The target is a bacterial DUF1330 domain-containing protein.

Target sequence: MTARGYVIAHLRNVKFGPDVQRYMEQIEATFELFGGTWLIHGAASEIVEGDWPGDIVIIEFPTLSAARDWYSSPAYQAILSLRTGHMDSRVALVPGVPAGYRSAHTIAKLLAT

Starting nanobody, numbered sequentially rather than by an antibody scheme: QVQLQQSGGGLVQAGGSLRLSCAASGRTFSTYVMGWFRQAPGKEREFVGGIYLDDDSKTYADSVRGRFTISRDDAKATVYLQMNSLKPEDTAVYYCATTPIYEINDEPFVLYIWGQGTQVTVSS

Structure prediction before any mutation:
Amino acid sequence: MTARGYVIAHLRNVKFGPDVQRYMEQIEATFELFGGTWLIHGAASEIVEGDWPGDIVIIEFPTLSAARDWYSSPAYQAILSLRTGHMDSRVALVPGVPAGYRSAHTIAKLLAT
Amino acid sequence: QVQLQQSGGGLVQAGGSLRLSCAASGRTFSTYVMGWFRQAPGKEREFVGGIYLDDDSKTYADSVRGRFTISRDDAKATVYLQMNSLKPEDTAVYYCATTPIYEINDEPFVLYIWGQGTQVTVSS
Repeated sequence: MTARGYVIAHLRNVKFGPDVQRYMEQIEATFELFGGTWLIHGAASEIVEGDWPGDIVIIEFPTLSAARDWYSSPAYQAILSLRTGHMDSRVALVPGVPAGYRSAHTIAKLLAT
Repeated sequence: QVQLQQSGGGLVQAGGSLRLSCAASGRTFSTYVMGWFRQAPGKEREFVGGIYLDDDSKTYADSVRGRFTISRDDAKATVYLQMNSLKPEDTAVYYCATTPIYEINDEPFVLYIWGQGTQVTVSS
């Protein structure tokens, strides 16, 4: 029905220590009330093309709005530096596709440019 | 310490409605979000919906979207779950929860605070 929202993180040079450990212990409490769930949590990647140093994390939310609200929430912001102080990270919020999506829609848009 | 007192619930026929209440009491430090979860016998607890109190935005699990509505009454420090078009698969213990931010030795900690749970039973 409604397109989901995704938080996609690419984490490099992770320096595990007490702060990162506490972040990992507390992050679920920050996103579960927004409906967030783990989709990918740093499992080893099989690299098939290009260079992909680092780990991928994906949290799935019921909507992009829920993901946005979680990221900006006081609870998540309170623990954010426990992660960002100890790694090189890139984080993006990405909408999923709507129901019934097919690639023909995107091909038409690309050809019109 | 924040405490959550739930009320409402009970037995209703399929197609019926119920309203659950979740009232916050005690010392309030920071409450930014209130969520509703449910747990049916033998199942894991699942997210039902939540409200972000800063801007009143609401999120619902797919299974209840369009049937359940979250609202709030700030004067009573209460959040409501209006459940319409109830189905037998909605039968569960419903919990409200929040995650206030506490400071311990000048470090922030996020903790769950849960209501006591309320039974909802939907007969076919």

However plausible they seem, the structures and binding effects here are all computed, not measured.

## Round 1

The starting nanobody is our first template. Its CDR1 Tyr32 rests on target Pro74, and its CDR3 Phe109 on target Arg22. Judge the Y32H/F109L variant: does predicted binding drop?

Yes, steeply. His32 still meets Pro74, but Leu109 only grazes target Arg22 and Gln26. Losing an aromatic face against arginine may be costly, though the mutations are not tested separately.

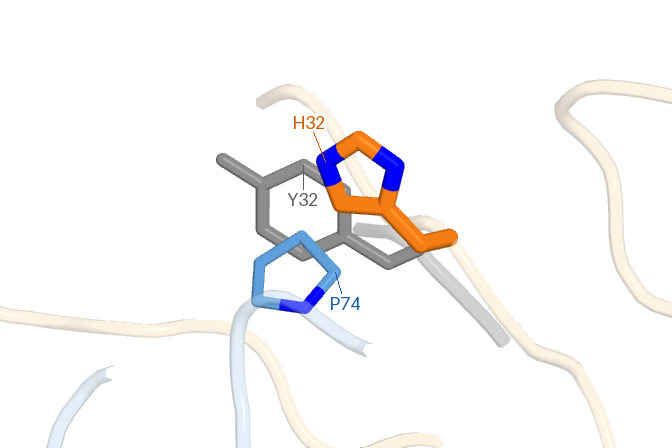
Y32H beside target Pro74, with the old side chain gray, the new one orange and the target blue. Dashes in these pictures mark polar contacts in a single prediction; the discussion ignores those that don't recur across predictions.

## Round 2

Binder Gly35, in CDR1, brushes target Leu33. CDR3's Val110 makes a backbone hydrogen bond to target Gln26 and nestles against Ala29, Thr30 and Ala75. Would you keep or drop G35L/V110I?

Drop it; predicted binding suffers badly. No reliable complex emerges. Both mutations add bulk, perhaps where there is little room.

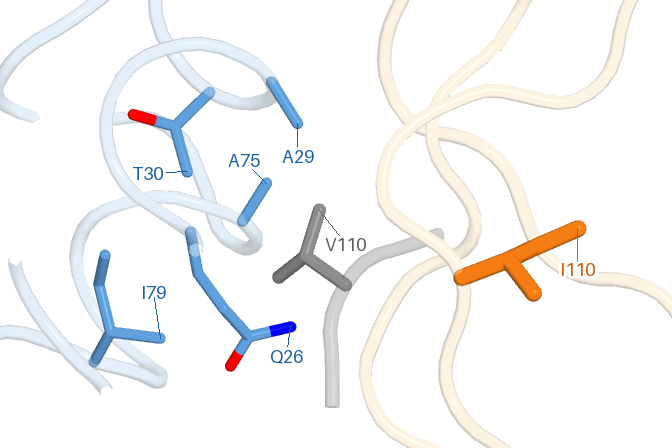
V110I overlaid on the template's pose, near target Gln26, Ala29, Thr30 and Ala75.

## Round 3

Would Y32W/T59D/F109R hurt the binder's grip? Tyr32 and Phe109 lie against target Pro74 and Arg22, while CDR2's Thr59 touches target Pro62 and Ala66.

Yes, it is predicted to weaken greatly, with no dependable placement. Arg109 could repel Arg22, and Asp59 would bring charge to a nonpolar patch.

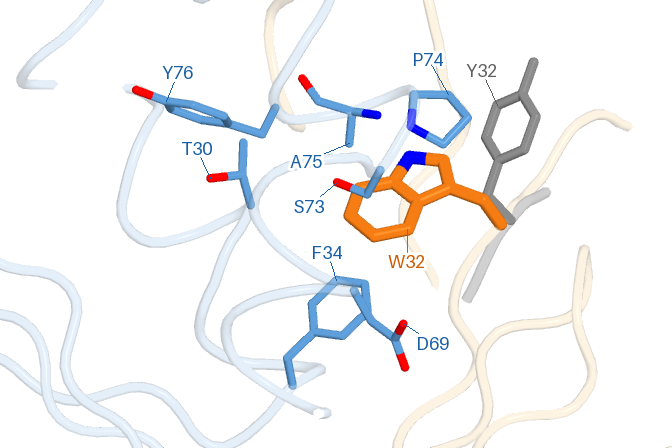
Y32W overlaid on the template's pose, near target Ser73, Pro74 and Ala75.

## Round 4

Binder Tyr32 sits on target Pro74, and CDR3's Glu107 forms a salt bridge with target Arg22. How does Y32H/E107L look for binding?

Promising: predicted binding improves, and this becomes the template. His32 keeps the proline contact, while Leu107 merely skims Arg22. The contacts do not explain the gain, but the salt bridge appears dispensable, and suspicion for round 1 shifts toward F109L.

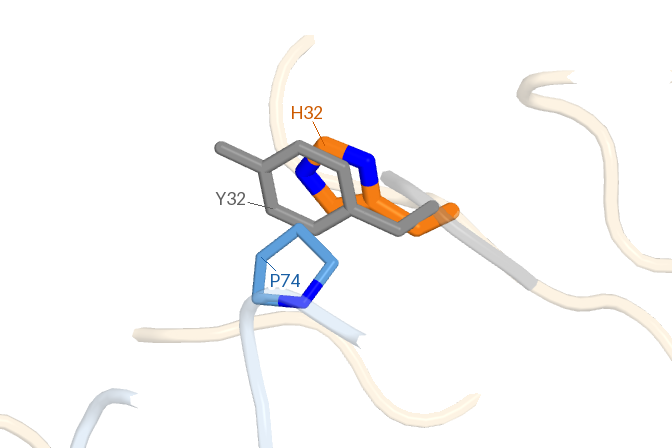
Y32H next to target Pro74.

## Round 5

Binder Asp55, in CDR2, lies near the like-charged target Asp69. In CDR3, Thr99 touches target Ala29 and Leu33, while Pro108 contacts target Ala78 and hydrogen-bonds to Arg22 through its backbone. How does D55N/T99N/P108V compare with the template?

It probably matches it in predicted binding, so the template stays. Asn55 hydrogen-bonds to Asp69, and Asn99 to Ala29's backbone while retaining Leu33. However, Val108 makes only glancing contact, and binder Phe109 and Phe37 lose their packing on target Arg22 and Glu32. Gains and losses may cancel.

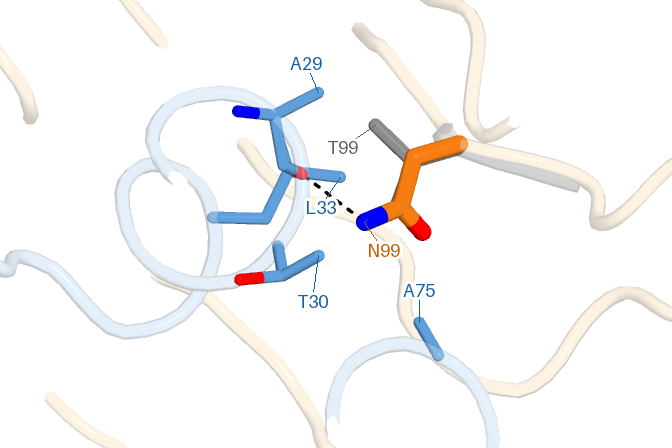
T99N among target Ala29, Thr30, Leu33 and Ala75.

## Round 6

Binder Gly35 brushes target Leu33. In CDR3, Ile101 leans on target Pro74 and Ala75, and Tyr112 lies against target Ala29 and Glu32, hydrogen-bonding to the latter. Judge G35L/I101M/Y112V: does predicted binding drop?

Yes, sharply, and no credible complex forms. G35L has now featured in two collapses, suggesting crowding, though its companions could contribute.

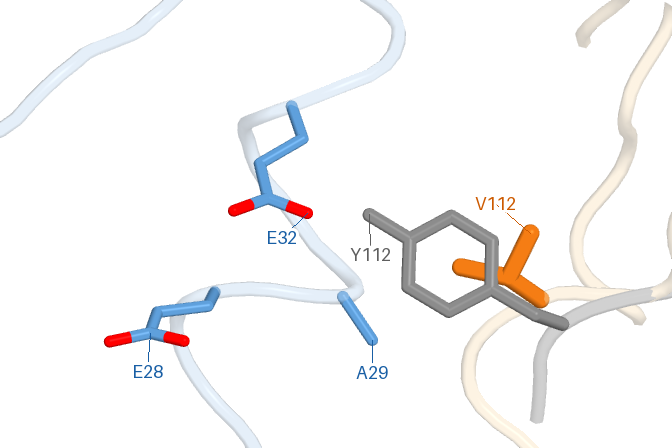
Y112V overlaid on the template's pose, near target Glu28, Ala29 and Glu32.

## Round 7

CDR2's Tyr52 spans target Phe34, Asp69, Ser73 and Pro74. Binder His32 also touches Pro74, and Pro108 holds target Arg22 and Ala78. Would you keep or drop H32I/Y52N/P108D?

Drop it; predicted binding is far poorer, with no settled pose. Removing both rings around Pro74 plausibly strips away much of the packing there.

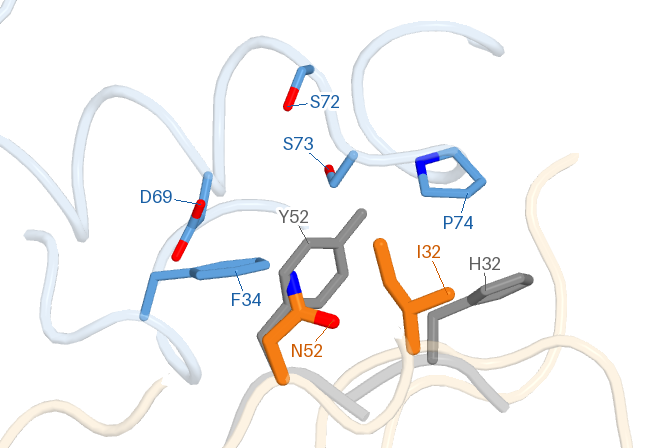
Y52N and H32I overlaid on the template's pose, near target Phe34, Asp69 and Pro74.

## Round 8

Binder Thr99 meets target Ala29 and Leu33, and Phe109 covers target Arg22. Would T99N/F109T hurt the grip?

Yes, severely, by prediction. The binder finds no reliable position. Since round 5 accommodates Asn99, the trouble may lie in Thr109 or the combination.

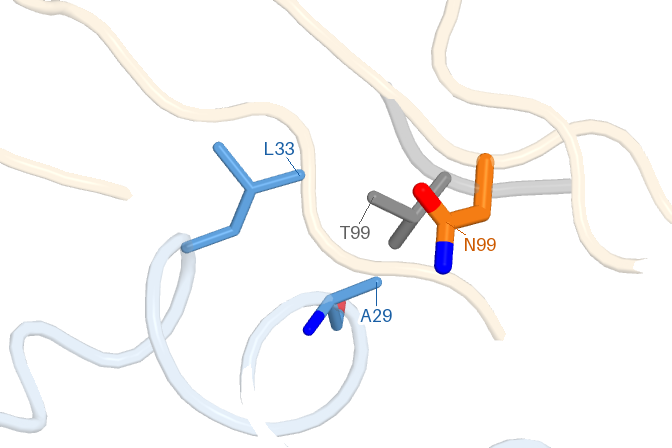
T99N overlaid on the template's pose, beside target Ala29 and Leu33.

## Round 9

How does Y52N/T99N look? It replaces the binder tyrosine spanning target Phe34, Asp69, Ser73 and Pro74, and the threonine against target Ala29 and Leu33.

Poor; predicted binding deteriorates. Asn99 again bonds to Ala29's backbone, but Asn52 hardly reaches Asp69, and binder Val110 loses Ala29. Binder Ile101 and Tyr112 pick up target Ala78 and Leu33, apparently too little to replace the broad ring.

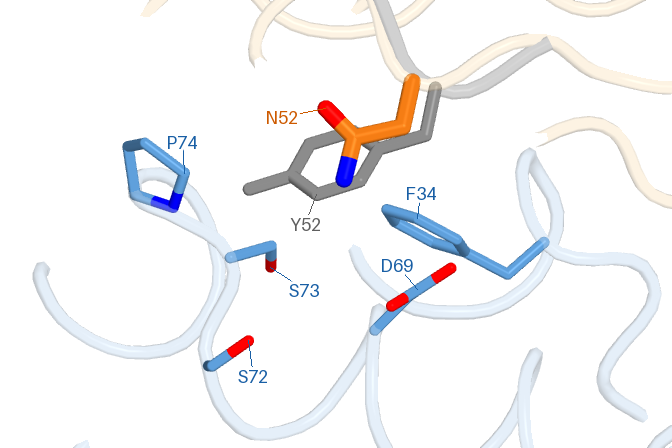
Y52N near target Phe34, Asp69, Ser73 and Pro74.

## Round 10

Binder Thr99 touches target Ala29 and Leu33; Pro108 contacts target Arg22 and Ala78. Evaluate T99N/P108V against the template.

It is predicted to underperform by a wide margin, without a trustworthy pose. This is round 5 minus D55N, so Asn55 seems to compensate there, perhaps by replacing repulsion from target Asp69 with a hydrogen bond.

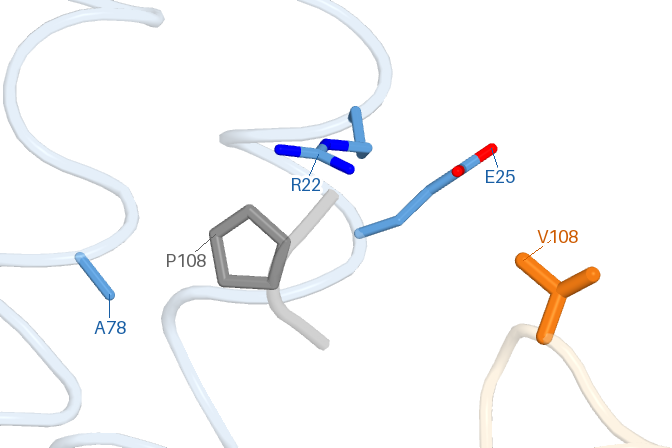
P108V overlaid on the template's pose, near target Arg22, Glu25 and Ala78.

## Round 11

Binder Phe109 rests on target Arg22, while Tyr112 touches target Ala29 and hydrogen-bonds to Glu32. Judge F109T/Y112L: does predicted binding drop?

No, it holds about steady, and the template stays. Thr109 hydrogen-bonds to Arg22, while Leu112 lightly brushes Ala29, Glu32 and Leu33. A hydroxyl can apparently stand in for the ring at 109, something leucine cannot offer.

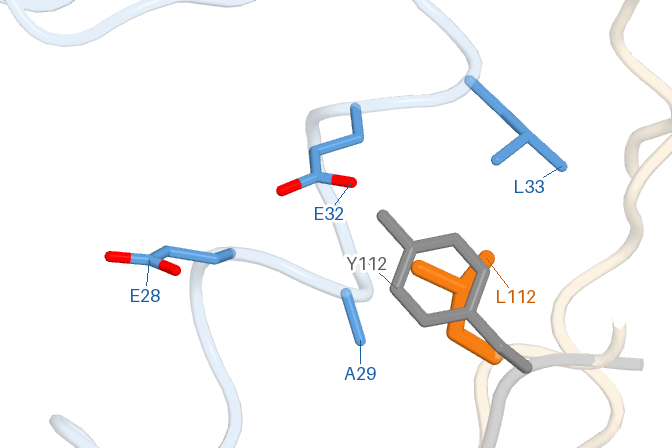
Y112L near target Glu28, Ala29, Glu32 and Leu33.

## Round 12

Binder His32 meets target Pro74, Asp55 sits near target Asp69, and Pro108 holds target Arg22 and Ala78. Keep or drop H32R/D55I/P108G?

Drop it; predicted binding falls heavily, and no convincing complex appears. Glycine may loosen CDR3, while arginine gives up the ring against Pro74. Their effects cannot be separated from D55I's.

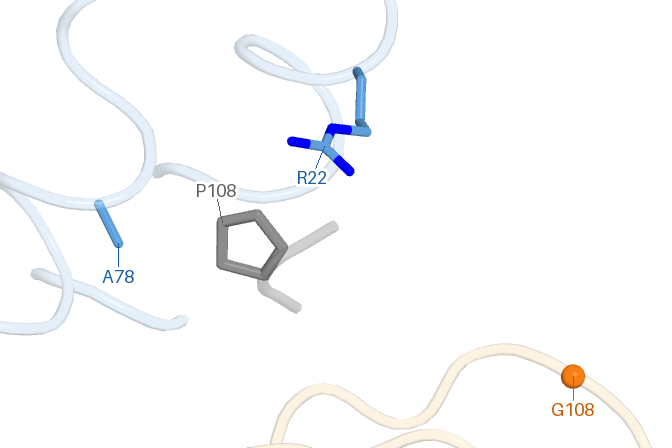
P108G overlaid on the template's pose, near target Arg22 and Ala78.

## Round 13

Binder Tyr52 spans target Phe34, Asp69, Ser73 and Pro74, with Asp55 also near Asp69. Would Y52R/D55S hurt the grip?

Yes, predicted binding weakens greatly. Arg52 contacts Asp69 and hydrogen-bonds to target Ser72, while Ser55 finds no lasting partner. The binder shifts: its His32, Phe109 and Val110 lose Pro74, Arg22 and Ala75, respectively. New hydrogen bonds seem poor payment for that packing.

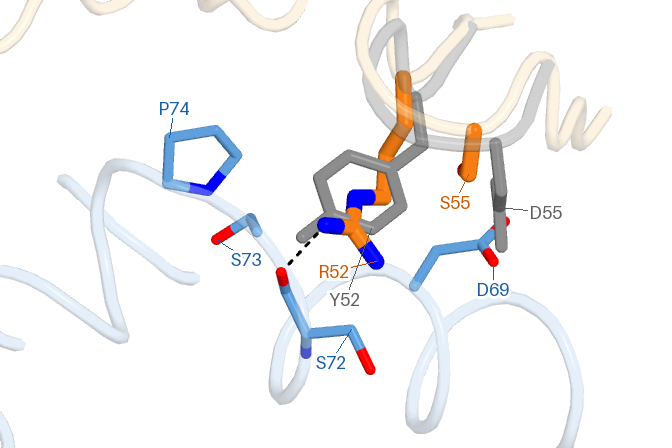
Y52R and D55S near target Asp69, Ser72, Ser73 and Pro74, with the old binder overlaid on the new pose.

## Round 14

Binder Tyr52 covers the target patch around Phe34 and Pro74, CDR2's Ser57 grazes target Asp69, and Val110 sits against target Gln26, Ala29, Thr30 and Ala75. How does Y52N/S57H/V110N look?

Very poor; predicted binding collapses, leaving no dependable pose. Beyond losing the tyrosine, the variant puts a polar amide into a largely nonpolar niche at 110, which may deepen the loss.

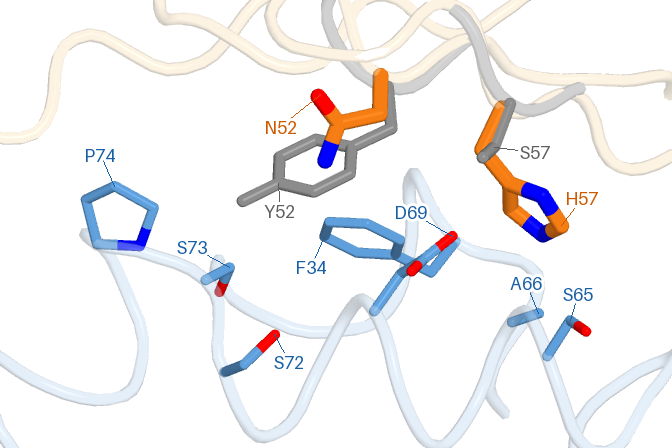
Y52N and S57H overlaid on the template's pose, near target Phe34, Ala66, Asp69 and Pro74.

## Round 15

Binder Ile101 leans on target Pro74 and Ala75, and Pro108 contacts target Arg22 and Ala78. Evaluate I101Y/P108Q against the template.

Its predicted binding falls far short, with no reliable placement. Tyrosine may be too large at 101, and glutamine lacks proline's restraint on the loop.

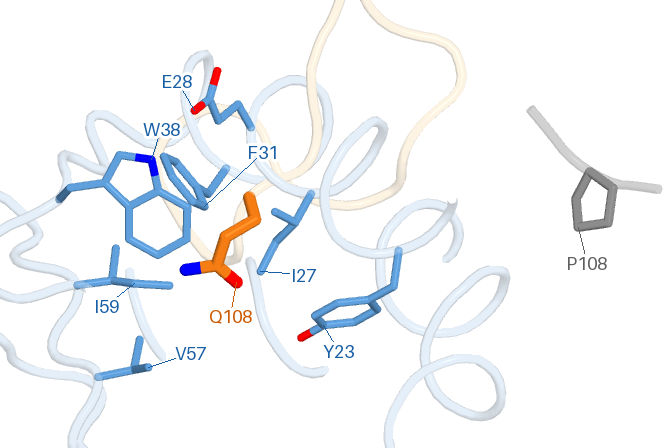
P108Q overlaid on the template's pose, with target Tyr23, Ile27, Glu28 and Phe31.

## Round 16

Binder Thr99 touches target Ala29 and Leu33, Phe109 covers target Arg22, and Tyr112 meets target Ala29 and Glu32. Judge T99N/F109T/Y112L: does predicted binding drop?

No, it climbs, and this becomes the template. Asn99 hydrogen-bonds to Ala29's backbone, Thr109 bonds to Arg22, and both Asn99 and Leu112 press on Leu33. Binder framework residues Phe47 and Asp62 gain contacts with target Pro62 and Met1.

Adding T99N to round 11 helps, as does adding Y112L to round 8. The mutations seem interdependent; perhaps Asn99 and Leu112 fit together around Leu33.

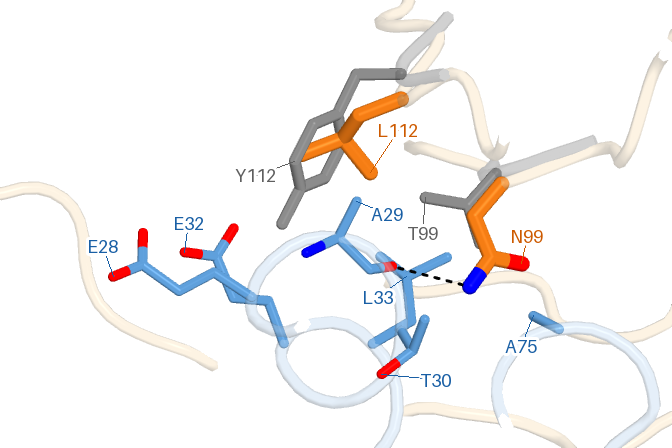
Y112L and T99N near target Ala29, Glu32 and Leu33.

## Round 17

Binder Gly35 and CDR2's Gly50 both skim target Leu33, and Pro108's backbone bonds to target Arg22. Keep or drop G35V/G50W/P108F?

Drop it; predicted binding suffers greatly, and no credible complex forms. The glycines probably leave room for Leu33 that larger residues would fill, though losing the proline may also matter.

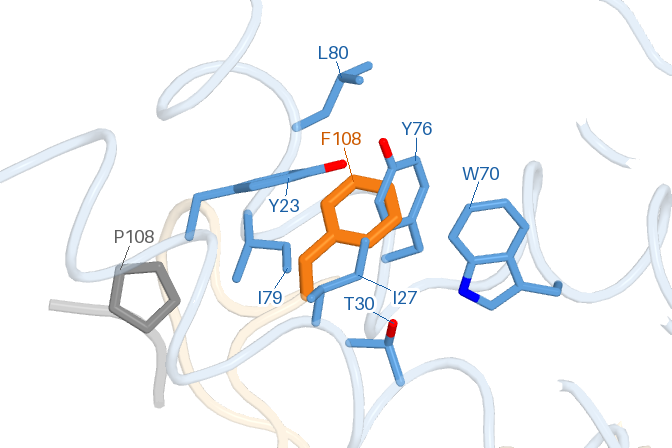
P108F overlaid on the template's pose, with target Tyr23, Ile27, Trp70 and Ile79.

## Round 18

In CDR2, Asp54 and Ser57 lightly touch target Pro74 and Asp69, respectively; binder Leu112 rests on target Leu33. Would D54G/S57I/L112S hurt the grip?

Yes, predicted binding weakens drastically, with no settled pose. Serine would sacrifice the nonpolar contact with Leu33, though the CDR2 mutations may share responsibility.

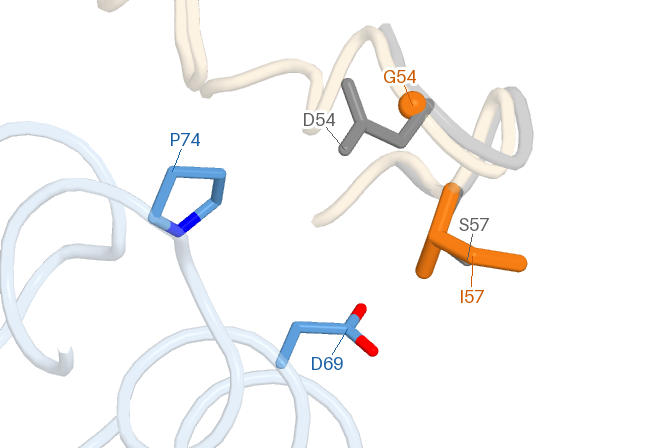
S57I and D54G overlaid on the template's pose, near target Asp69 and Pro74.

## What the predictions favor

The best design comes from round 16 and carries Y32H, T99N, E107L, F109T and Y112L. Its interface is modelled with confidence, and its predicted binding far exceeds the starting nanobody's.

Final sequence: QVQLQQSGGGLVQAGGSLRLSCAASGRTFSTHVMGWFRQAPGKEREFVGGIYLDDDSKTYADSVRGRFTISRDDAKATVYLQMNSLKPEDTAVYYCATNPIYEINDLPTVLLIWGQGTQVTVSS

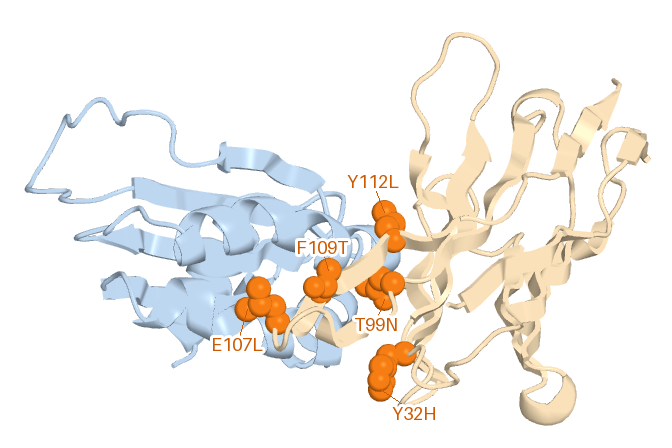
The final complex, with the target pale blue, the binder pale orange and the mutated side chains as orange spheres.

The predictions favor nonpolar packing around target Leu33 and Phe34, supplied by binder Val33, Phe37, Phe47 and Leu112, with Gly35 and Gly50 left small. Target Pro74 suits the rings of binder His32 and Tyr52, alongside Ile101. Binder Val110 fits against target Ala29, Thr30 and Ala75, and Thr59 against Pro62 and Ala66.

Polar contacts complete the modelled interface. Target Arg22 takes hydrogen bonds from binder Thr109 and the Pro108 backbone, with Leu107 packed beside it and no salt bridge needed. Binder Asp62 pairs with target Arg4, and Val110's backbone bonds to target Gln26. Asn99 reaches target Ala29's backbone, but is favored only together with Thr109 and Leu112. A neutral hydrogen-bonding residue at binder position 55, facing target Asp69, remains a tentative option.

The predictions discourage enlarging the binder's two glycines, removing Tyr52's ring, or replacing Ile101, Pro108 or Val110, although each warning rests on mutations made in combination.